# Mutations in a nanobody designed against a DUF433 domain-containing protein

The target was a DUF433 domain-containing protein from Verrucomicrobiae.

Target sequence: MPAQTMPHIWRDASGEAWIDETPYKVVHLAAEHLAHGWSAETLHENHPDLTLAQIYAALAWFYDHAEEIESQIQTQQQKADELLKKMGSHAVQQRLSRLKAGQVS

Starting nanobody (both chains are numbered sequentially): DVQLVESGGGLVQAGGSLRVSCAASGRTDSVKTMGWFRQAPGKEREFVAAINLNVGRTYYADSVKGRFTISRDSAKNTVYLQMNSLKPEDTAVYYCAADNNYYLGRKIKPEDFLYWGQGTQVTVSS

In silico complex, binder last:
């Protein structure tokens, strides 16, 4: 039986899927596809450095692994939300410290 | 704001079929996912099915796979739940839910959805 491979798509050591030697991950294209309903043609218009073959391979890989990719999107969003909360709290505390120092001086 | 209105609930014999609908109105341009939860008496609200309105990707609870089908209309503001091979265990109030996120995680929970309908009763008699 012939070996099964996915053209253009490979996994790194962490298990994330990449498109050839480009800086694009499958998750990036999948997010735009889900969020905007962008077709492969629209994705190509917005990423002209990718070929249609690369884009179709990324979408095919996404639909074969959709639960995994969506879990990656969810995790990334949760981390970003937590970071924004910490940065916001830190920024407020820094602003209050500056106000107290100005009042003393 | 988004308003969700369910319809199509009722009484049906076991083995029968029923279709429920949910219409979204208001500021629906930001709604990316819609779905169905259900709540039987004395139980917690549980996930049934959902759909990404942009591309039509569907999600199902294991308990309903192969029996229920979620779909959307072409205007992407109404979703349908076709329920076939109904069992008494499917008896519940069915709630429509909607959210602005375009993705859903592996475990889909009520907390993942911003907007809720009032619910429609589905009763499956033995």
């Amino acid at each position: 039986m012939p070996a099964q491979t996915m053209p253009h798509i490979w996994r790194d050591a962490s298990g994330e899927a990449w498109i050839d030697e480009t800086p694009y991950k499958v998750v990036h294209l999948a997010a735009e596809h889900l969020a905007h309903g962008w077709s492969a043609e629209t994705l190509h218009e917005n990423h002209p450095d990718l070929t249609l073959a690369q884009i179709y391979a990324a979408l095919a890989w996404f639909y074969d692994h959709a639960e995994e990719i969506e879990s990656q999107i969810q995790t990334q969003q949760q981390k970003a939300d937590e970071l924004l909360k910490k940065m916001g709290s830190h920024a407020v505390q820094q602003r209050l410290s500056r106000l107290k120092a100005g009042q003393v001086s | 704001d988004v308003q969700l209105v369910e319809s199509g609930g009722g009484l049906v014999q076991a083995g029968g079929s029923l279709r429920v609908s949910c219409a979204a109105s208001g500021r629906t341009d930001s709604v990316k996912t819609m779905g169905w939860f259900r709540q039987a008496p004395g139980k917690e609200r549980e996930f049934v099915a959902a759909i990404n309105l942009n591309v039509g990707r569907t999600y199902y609870a294991d308990s309903v796979k192969g029996r229920f089908t979620i779909s959307r209309d072409s205007a992407k503001n109404t979703v349908y739940l076709q329920m076939n091979s109904l069992k008494p265990e499917d008896t519940a109030v069915y709630y429509c839910a909607a959210d602005n996120n375009y993705y859903l995680g592996r475990k889909i929970k009520p907390e993942d959805f911003l907007y809720w309908g009032q619910g429609t009763q589905v009763t499956v008699s033995s």

All structures and effects on binding were computed, not measured.

Round 1. N52R/Y102R/Y103E was made in the starting design, the initial reference. N52 had hydrogen-bonded to the backbone of target L34, while the tyrosines had covered target A31, L34, A35, I73, Q74 and Q77. The mutations severely compromised predicted affinity. No reliable complex emerged, possibly because charged side chains suited this largely nonpolar patch poorly.

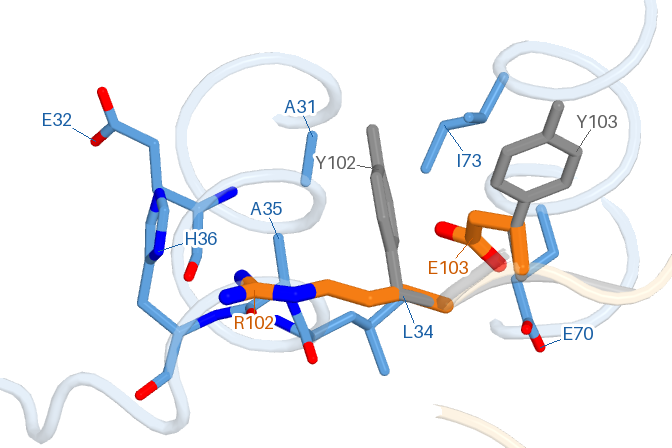
Y102R and Y103E overlaid on the reference pose near target L34, A35 and I73, with old side chains gray, new ones orange and target residues blue. Only one of the repeated predictions is pictured each time, with dashes for its possible hydrogen bonds; the discussion ignores those that don't recur across predictions.

Round 2. Y103F/G105L altered a tyrosine lying against target I73, Q74 and Q77 and a glycine grazing Q74. It was predicted to leave a far poorer binder than the reference. Without a dependable pose, the lost hydroxyl and the added leucine were both suspects.

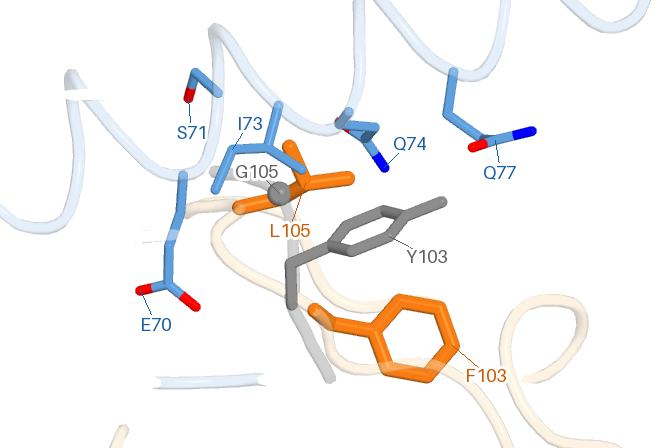
Y103F and G105L overlaid on the reference pose near target I73, Q74 and Q77.

Round 3. Y59N/Y102A/L104H changed Y59 and L104, both hydrogen-bonded to target E70 (L104 through its backbone), and Y102, which met target A31, L34, A35 and I73. The variant was modelled as a much weaker binder. Its placement was uncertain, but alanine probably left the nonpolar patch uncovered.

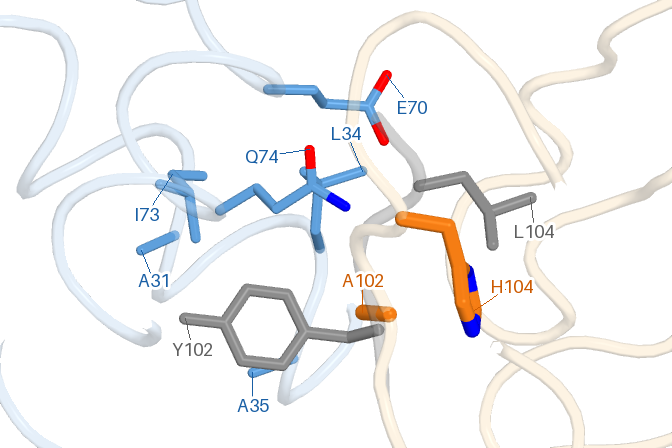
Y102A and L104H overlaid on the reference pose near target L34, E70 and I73.

Round 4. V31T/T33V/Y59R combined mutations at CDR1 positions lacking steady contacts with replacement of the tyrosine bonded to target E70. Predicted recognition improved, and the variant became the reference. R59 formed salt bridges with target E67 and E70, while binder R106 lost its salt bridge to E67 and hydrogen bond to target S71. Charge pairing plausibly explained the gain, although T31 and V33, still without stable contacts, could have acted indirectly.

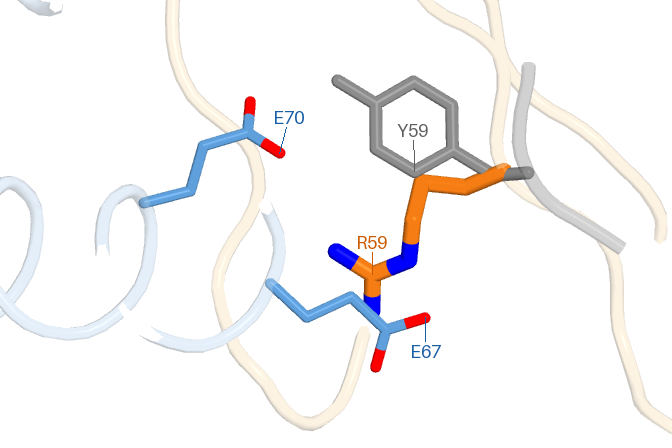
Y59R beside target E67 and E70.

Round 5. R59Y/G105S/I108T removed the arginine bridging target E67 and E70, the glycine skimming target Q74 and an isoleucine with no persistent contact. The mutations sharply reduced predicted affinity, and no convincing pose remained. Lost salt bridges may have contributed but seemed insufficient, since the starting design had docked with Y59.

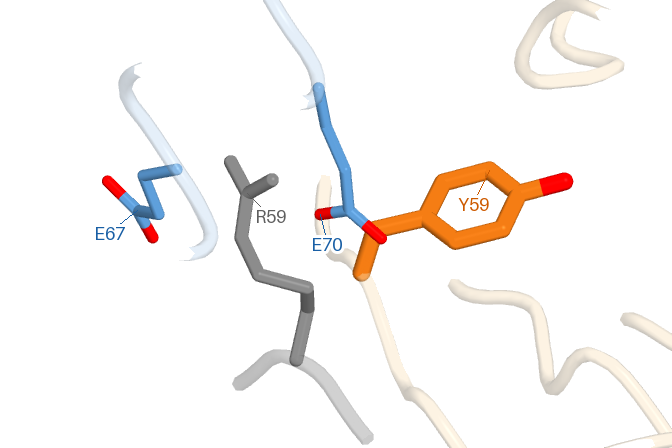
R59Y beside target E67 and E70.

Round 6. N52D/N101S replaced the asparagine bonded to the backbone of target L34 and another without lasting contacts. It was predicted to give a far poorer binder. The complex could not be modelled reliably; aspartate, unlike asparagine, cannot donate a side-chain hydrogen bond to a backbone carbonyl, which may have mattered.

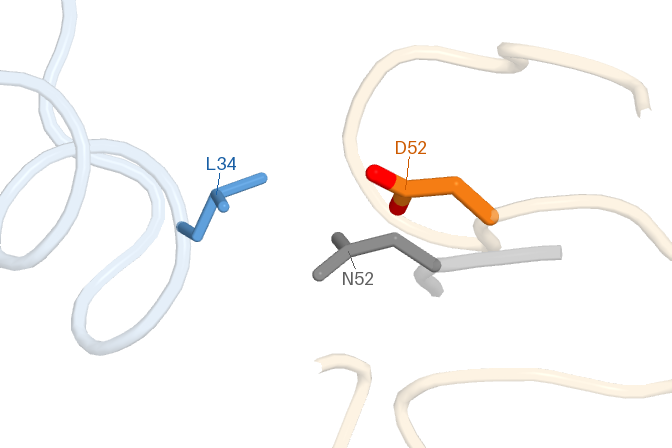
N52D beside target L34.

Round 7. N101H/G105K changed the noncontacting N101 and the glycine just reaching target Q74. The variant was modelled as a stronger binder and became the reference. K105 lay against Q74, whereas H101 made no steady contact. Binder Y102 gained a hydrogen bond to target Q77, L104 settled against target E70, and R106 bonded to the backbone of target S71. The long lysine may have helped seat CDR3 along the helix.

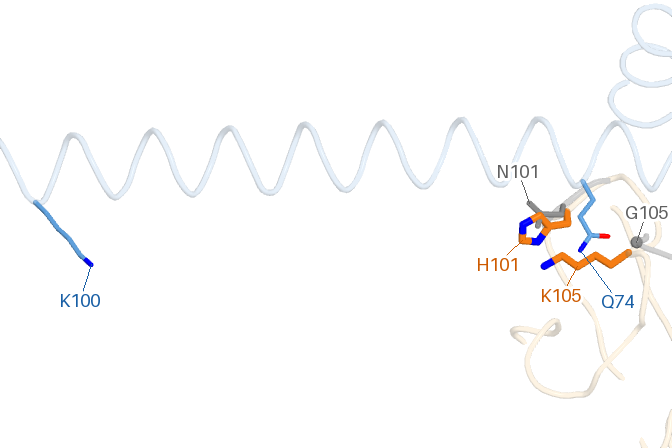
G105K and N101H, with target Q74 and K100.

Round 8. K32P/N54P/Y103L altered K32, which brushed target A35; N54, bonded to the backbone of target L34 and A35; and Y103, spanning target E70, I73, Q74 and Q77. Predicted recognition was much poorer than in the reference. P32 lost contact, P54 only grazed target residues 34–37, and L103 no longer reached Q77. Binder R57, Y102 and L104 also lost interactions. Proline's inability to donate hydrogen bonds and leucine's shorter reach were plausible causes.

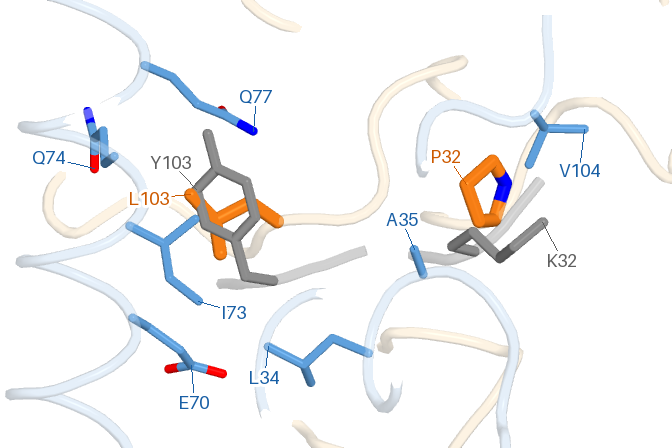
Y103L and K32P, with target A35, I73, Q74 and Q77.

Round 9. N54I/Y102V/K105E replaced the asparagine bonded to target L34 and A35, the tyrosine covering the nonpolar patch and bonded to target Q77, and the lysine against target Q74. The mutations greatly lowered predicted affinity. No trustworthy pose was found, perhaps because hydrogen bonding and aromatic coverage were removed together.

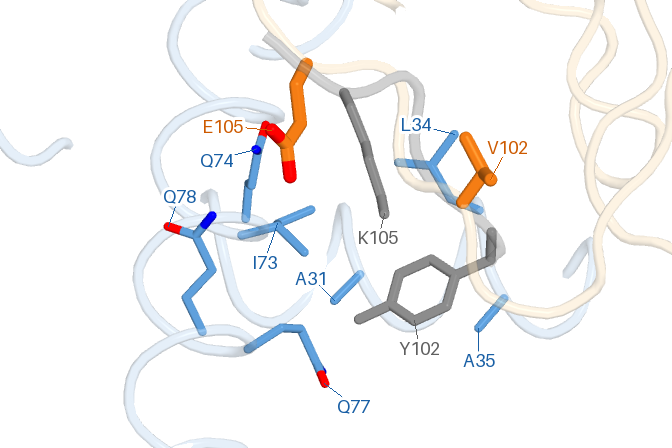
Y102V and K105E overlaid on the reference pose near target L34, I73 and Q74.

Round 10. R57L/H101N/P110A changed R57, which touched target A66 and formed a salt bridge with target E70, along with H101 and P110, neither in steady contact. It was predicted to yield a better binder and became the reference. L57 nestled against target L34, Y63 and A66, and binder N52 drew against L34, although some CDR3 contacts lapsed, including the bond from Y102 to target Q77. N101 and A110 made no stable contacts. Nonpolar packing probably outweighed the lost salt bridge, as binder R59 still paired with E70.

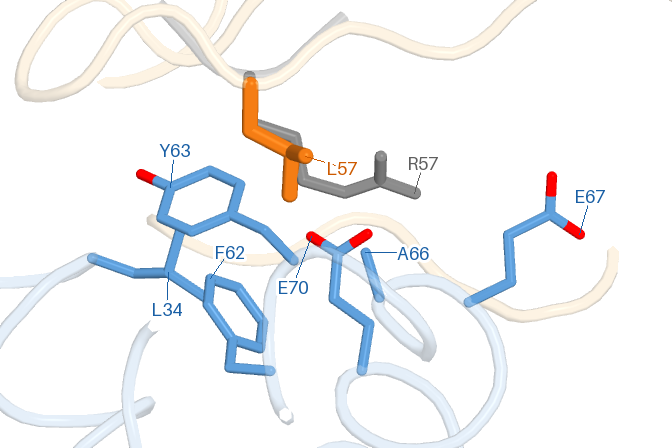
R57L among target L34, Y63, A66 and E70.

Round 11. R59K/Y103S/R106L altered the arginine paired with target E67 and E70, the tyrosine along target I73, Q74 and Q77, and the arginine hydrogen-bonded to target S71 and, through its own backbone, Q74. The variant was modelled as a far weaker binder and lacked a credible pose. Lysine preserved the charge at 59, so the lost ring and S71 bond seemed likelier causes.

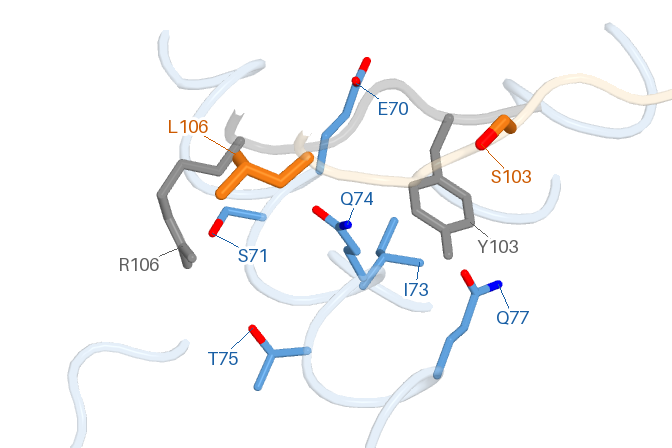
R106L and Y103S near target S71, I73, Q74 and Q77.

Round 12. V55Y/Y103N/R106N changed the valine resting on target H33 and the CDR3 residues lining the target helix from S71 to Q77. Predicted recognition was far poorer, with no settled binding mode. The asparagines may have been too short, or the tyrosine too bulky.

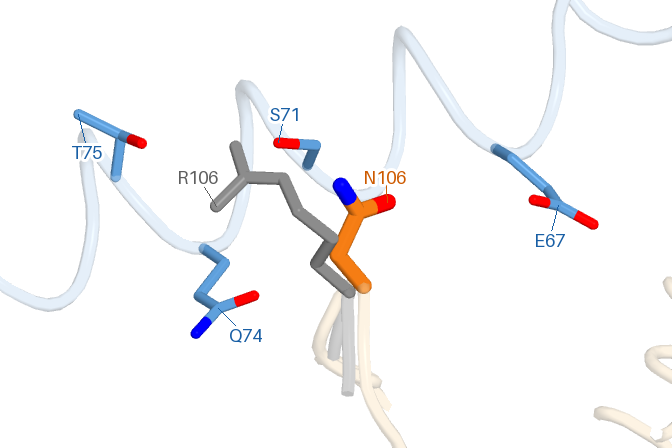
R106N overlaid on the reference pose near target S71 and Q74.

Round 13. N54T/R106K replaced the asparagine engaging target L34, A35 and G37 and the arginine engaging target S71 and Q74. The mutations reduced predicted affinity. T54 retained only the bond to L34, and K106 only its backbone bond to Q74. New contacts from binder K32 to target A35 and from V55 to target G37 apparently did not compensate. The amide and guanidinium groups probably offered hydrogen bonding that their replacements could not match.

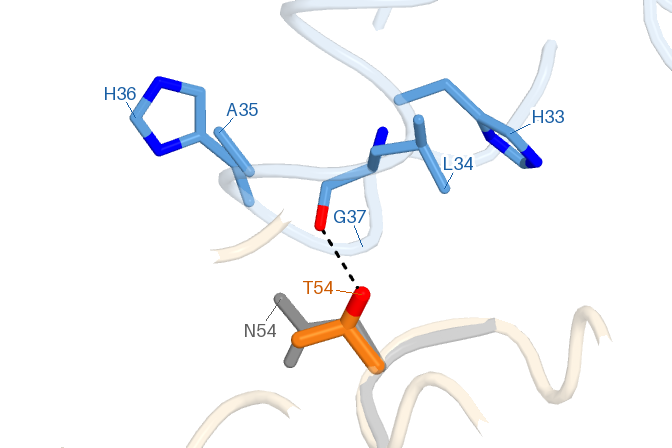
N54T beside target L34, A35 and G37.

Round 14. R59Y/K105G/R106P removed basic residues contacting target E67 and E70, Q74, and S71 and Q74, respectively. It was predicted to leave a much poorer binder, which could not be placed reliably. The first two mutations restored starting residues, presumably undoing earlier gains, and proline may also have distorted the backbone that bonded to Q74.

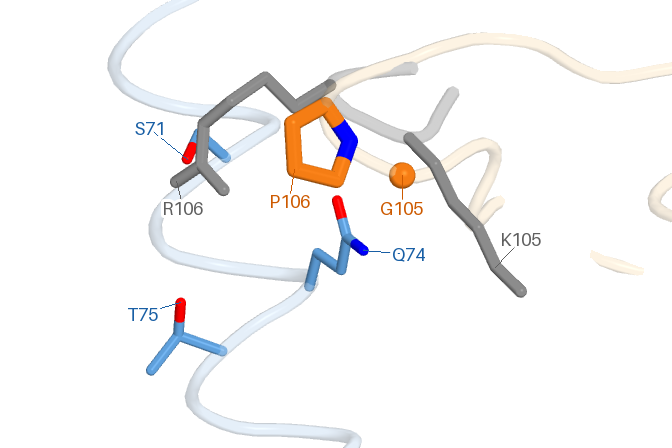
R106P and K105G overlaid on the reference pose near target S71, Q74 and T75.

Round 15. R59H/Y102E replaced the partner of target E67 and E70 and the ring over target A31, L34, A35 and I73. The variant was modelled as a far weaker binder, with no well-defined complex. Mostly neutral histidine would pair poorly with glutamates, and a carboxylate probably suited the nonpolar patch badly.

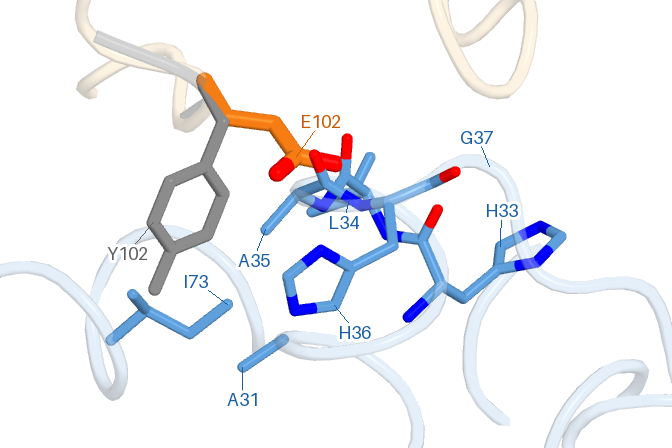
Y102E overlaid on the reference pose near target A31, L34, A35 and I73.

Round 16. Y103N/K105L changed the tyrosine against target I73, Q74 and Q77 and the lysine beside Q74. Predicted recognition was much poorer than in the reference, and the pose was uncertain. Loss of the ring was a plausible cause, since every variant lacking Y103 fared badly, though each carried other mutations.

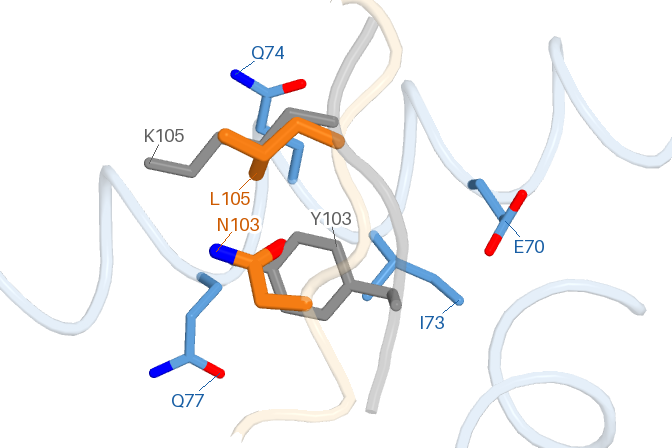
Y103N and K105L overlaid on the reference pose near target I73, Q74 and Q77.

The best design was that of round 10, carrying V31T/T33V/R57L/Y59R/G105K/P110A. Its interface was modelled with confidence, and it was predicted to bind far better than the starting design.

Final sequence: DVQLVESGGGLVQAGGSLRVSCAASGRTDSTKVMGWFRQAPGKEREFVAAINLNVGLTRYADSVKGRFTISRDSAKNTVYLQMNSLKPEDTAVYYCAADNNYYLKRKIKAEDFLYWGQGTQVTVSS

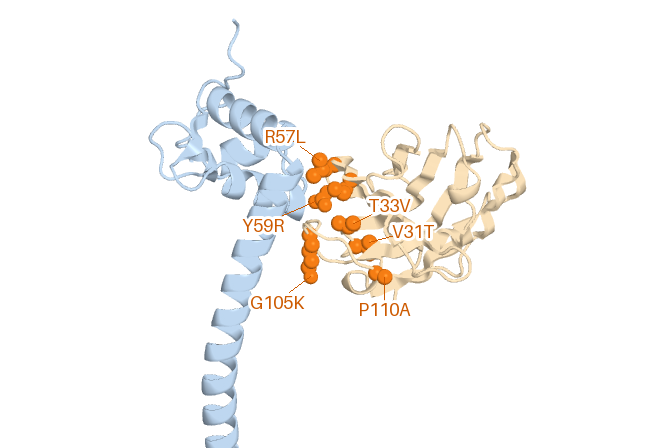
The final complex, with the target pale blue, the binder pale orange and side chains differing from the start as orange spheres.

No mutation was tested alone, so the preferences at each position remained inferences. In CDR2, the predictions favored asparagines at binder positions 52 and 54 for the backbone of target L34 and A35, valine at 55 against target H33, leucine at 57 for target L34, Y63 and A66, and arginine at 59 for target E67 and E70. In CDR3, they favored tyrosine at 102 over target A31, L34, A35 and I73, and tyrosine at 103 along target I73, Q74 and Q77. Lysine at 105 beside target Q74, arginine at 106 beside target S71, and backbone bonds from 104 and 106 to target E70 and Q74 completed the interface. The predictions argued against shrinking or charging either tyrosine, replacing the CDR2 asparagines, placing proline at contact positions, and giving up R59 or R106, even for lysine.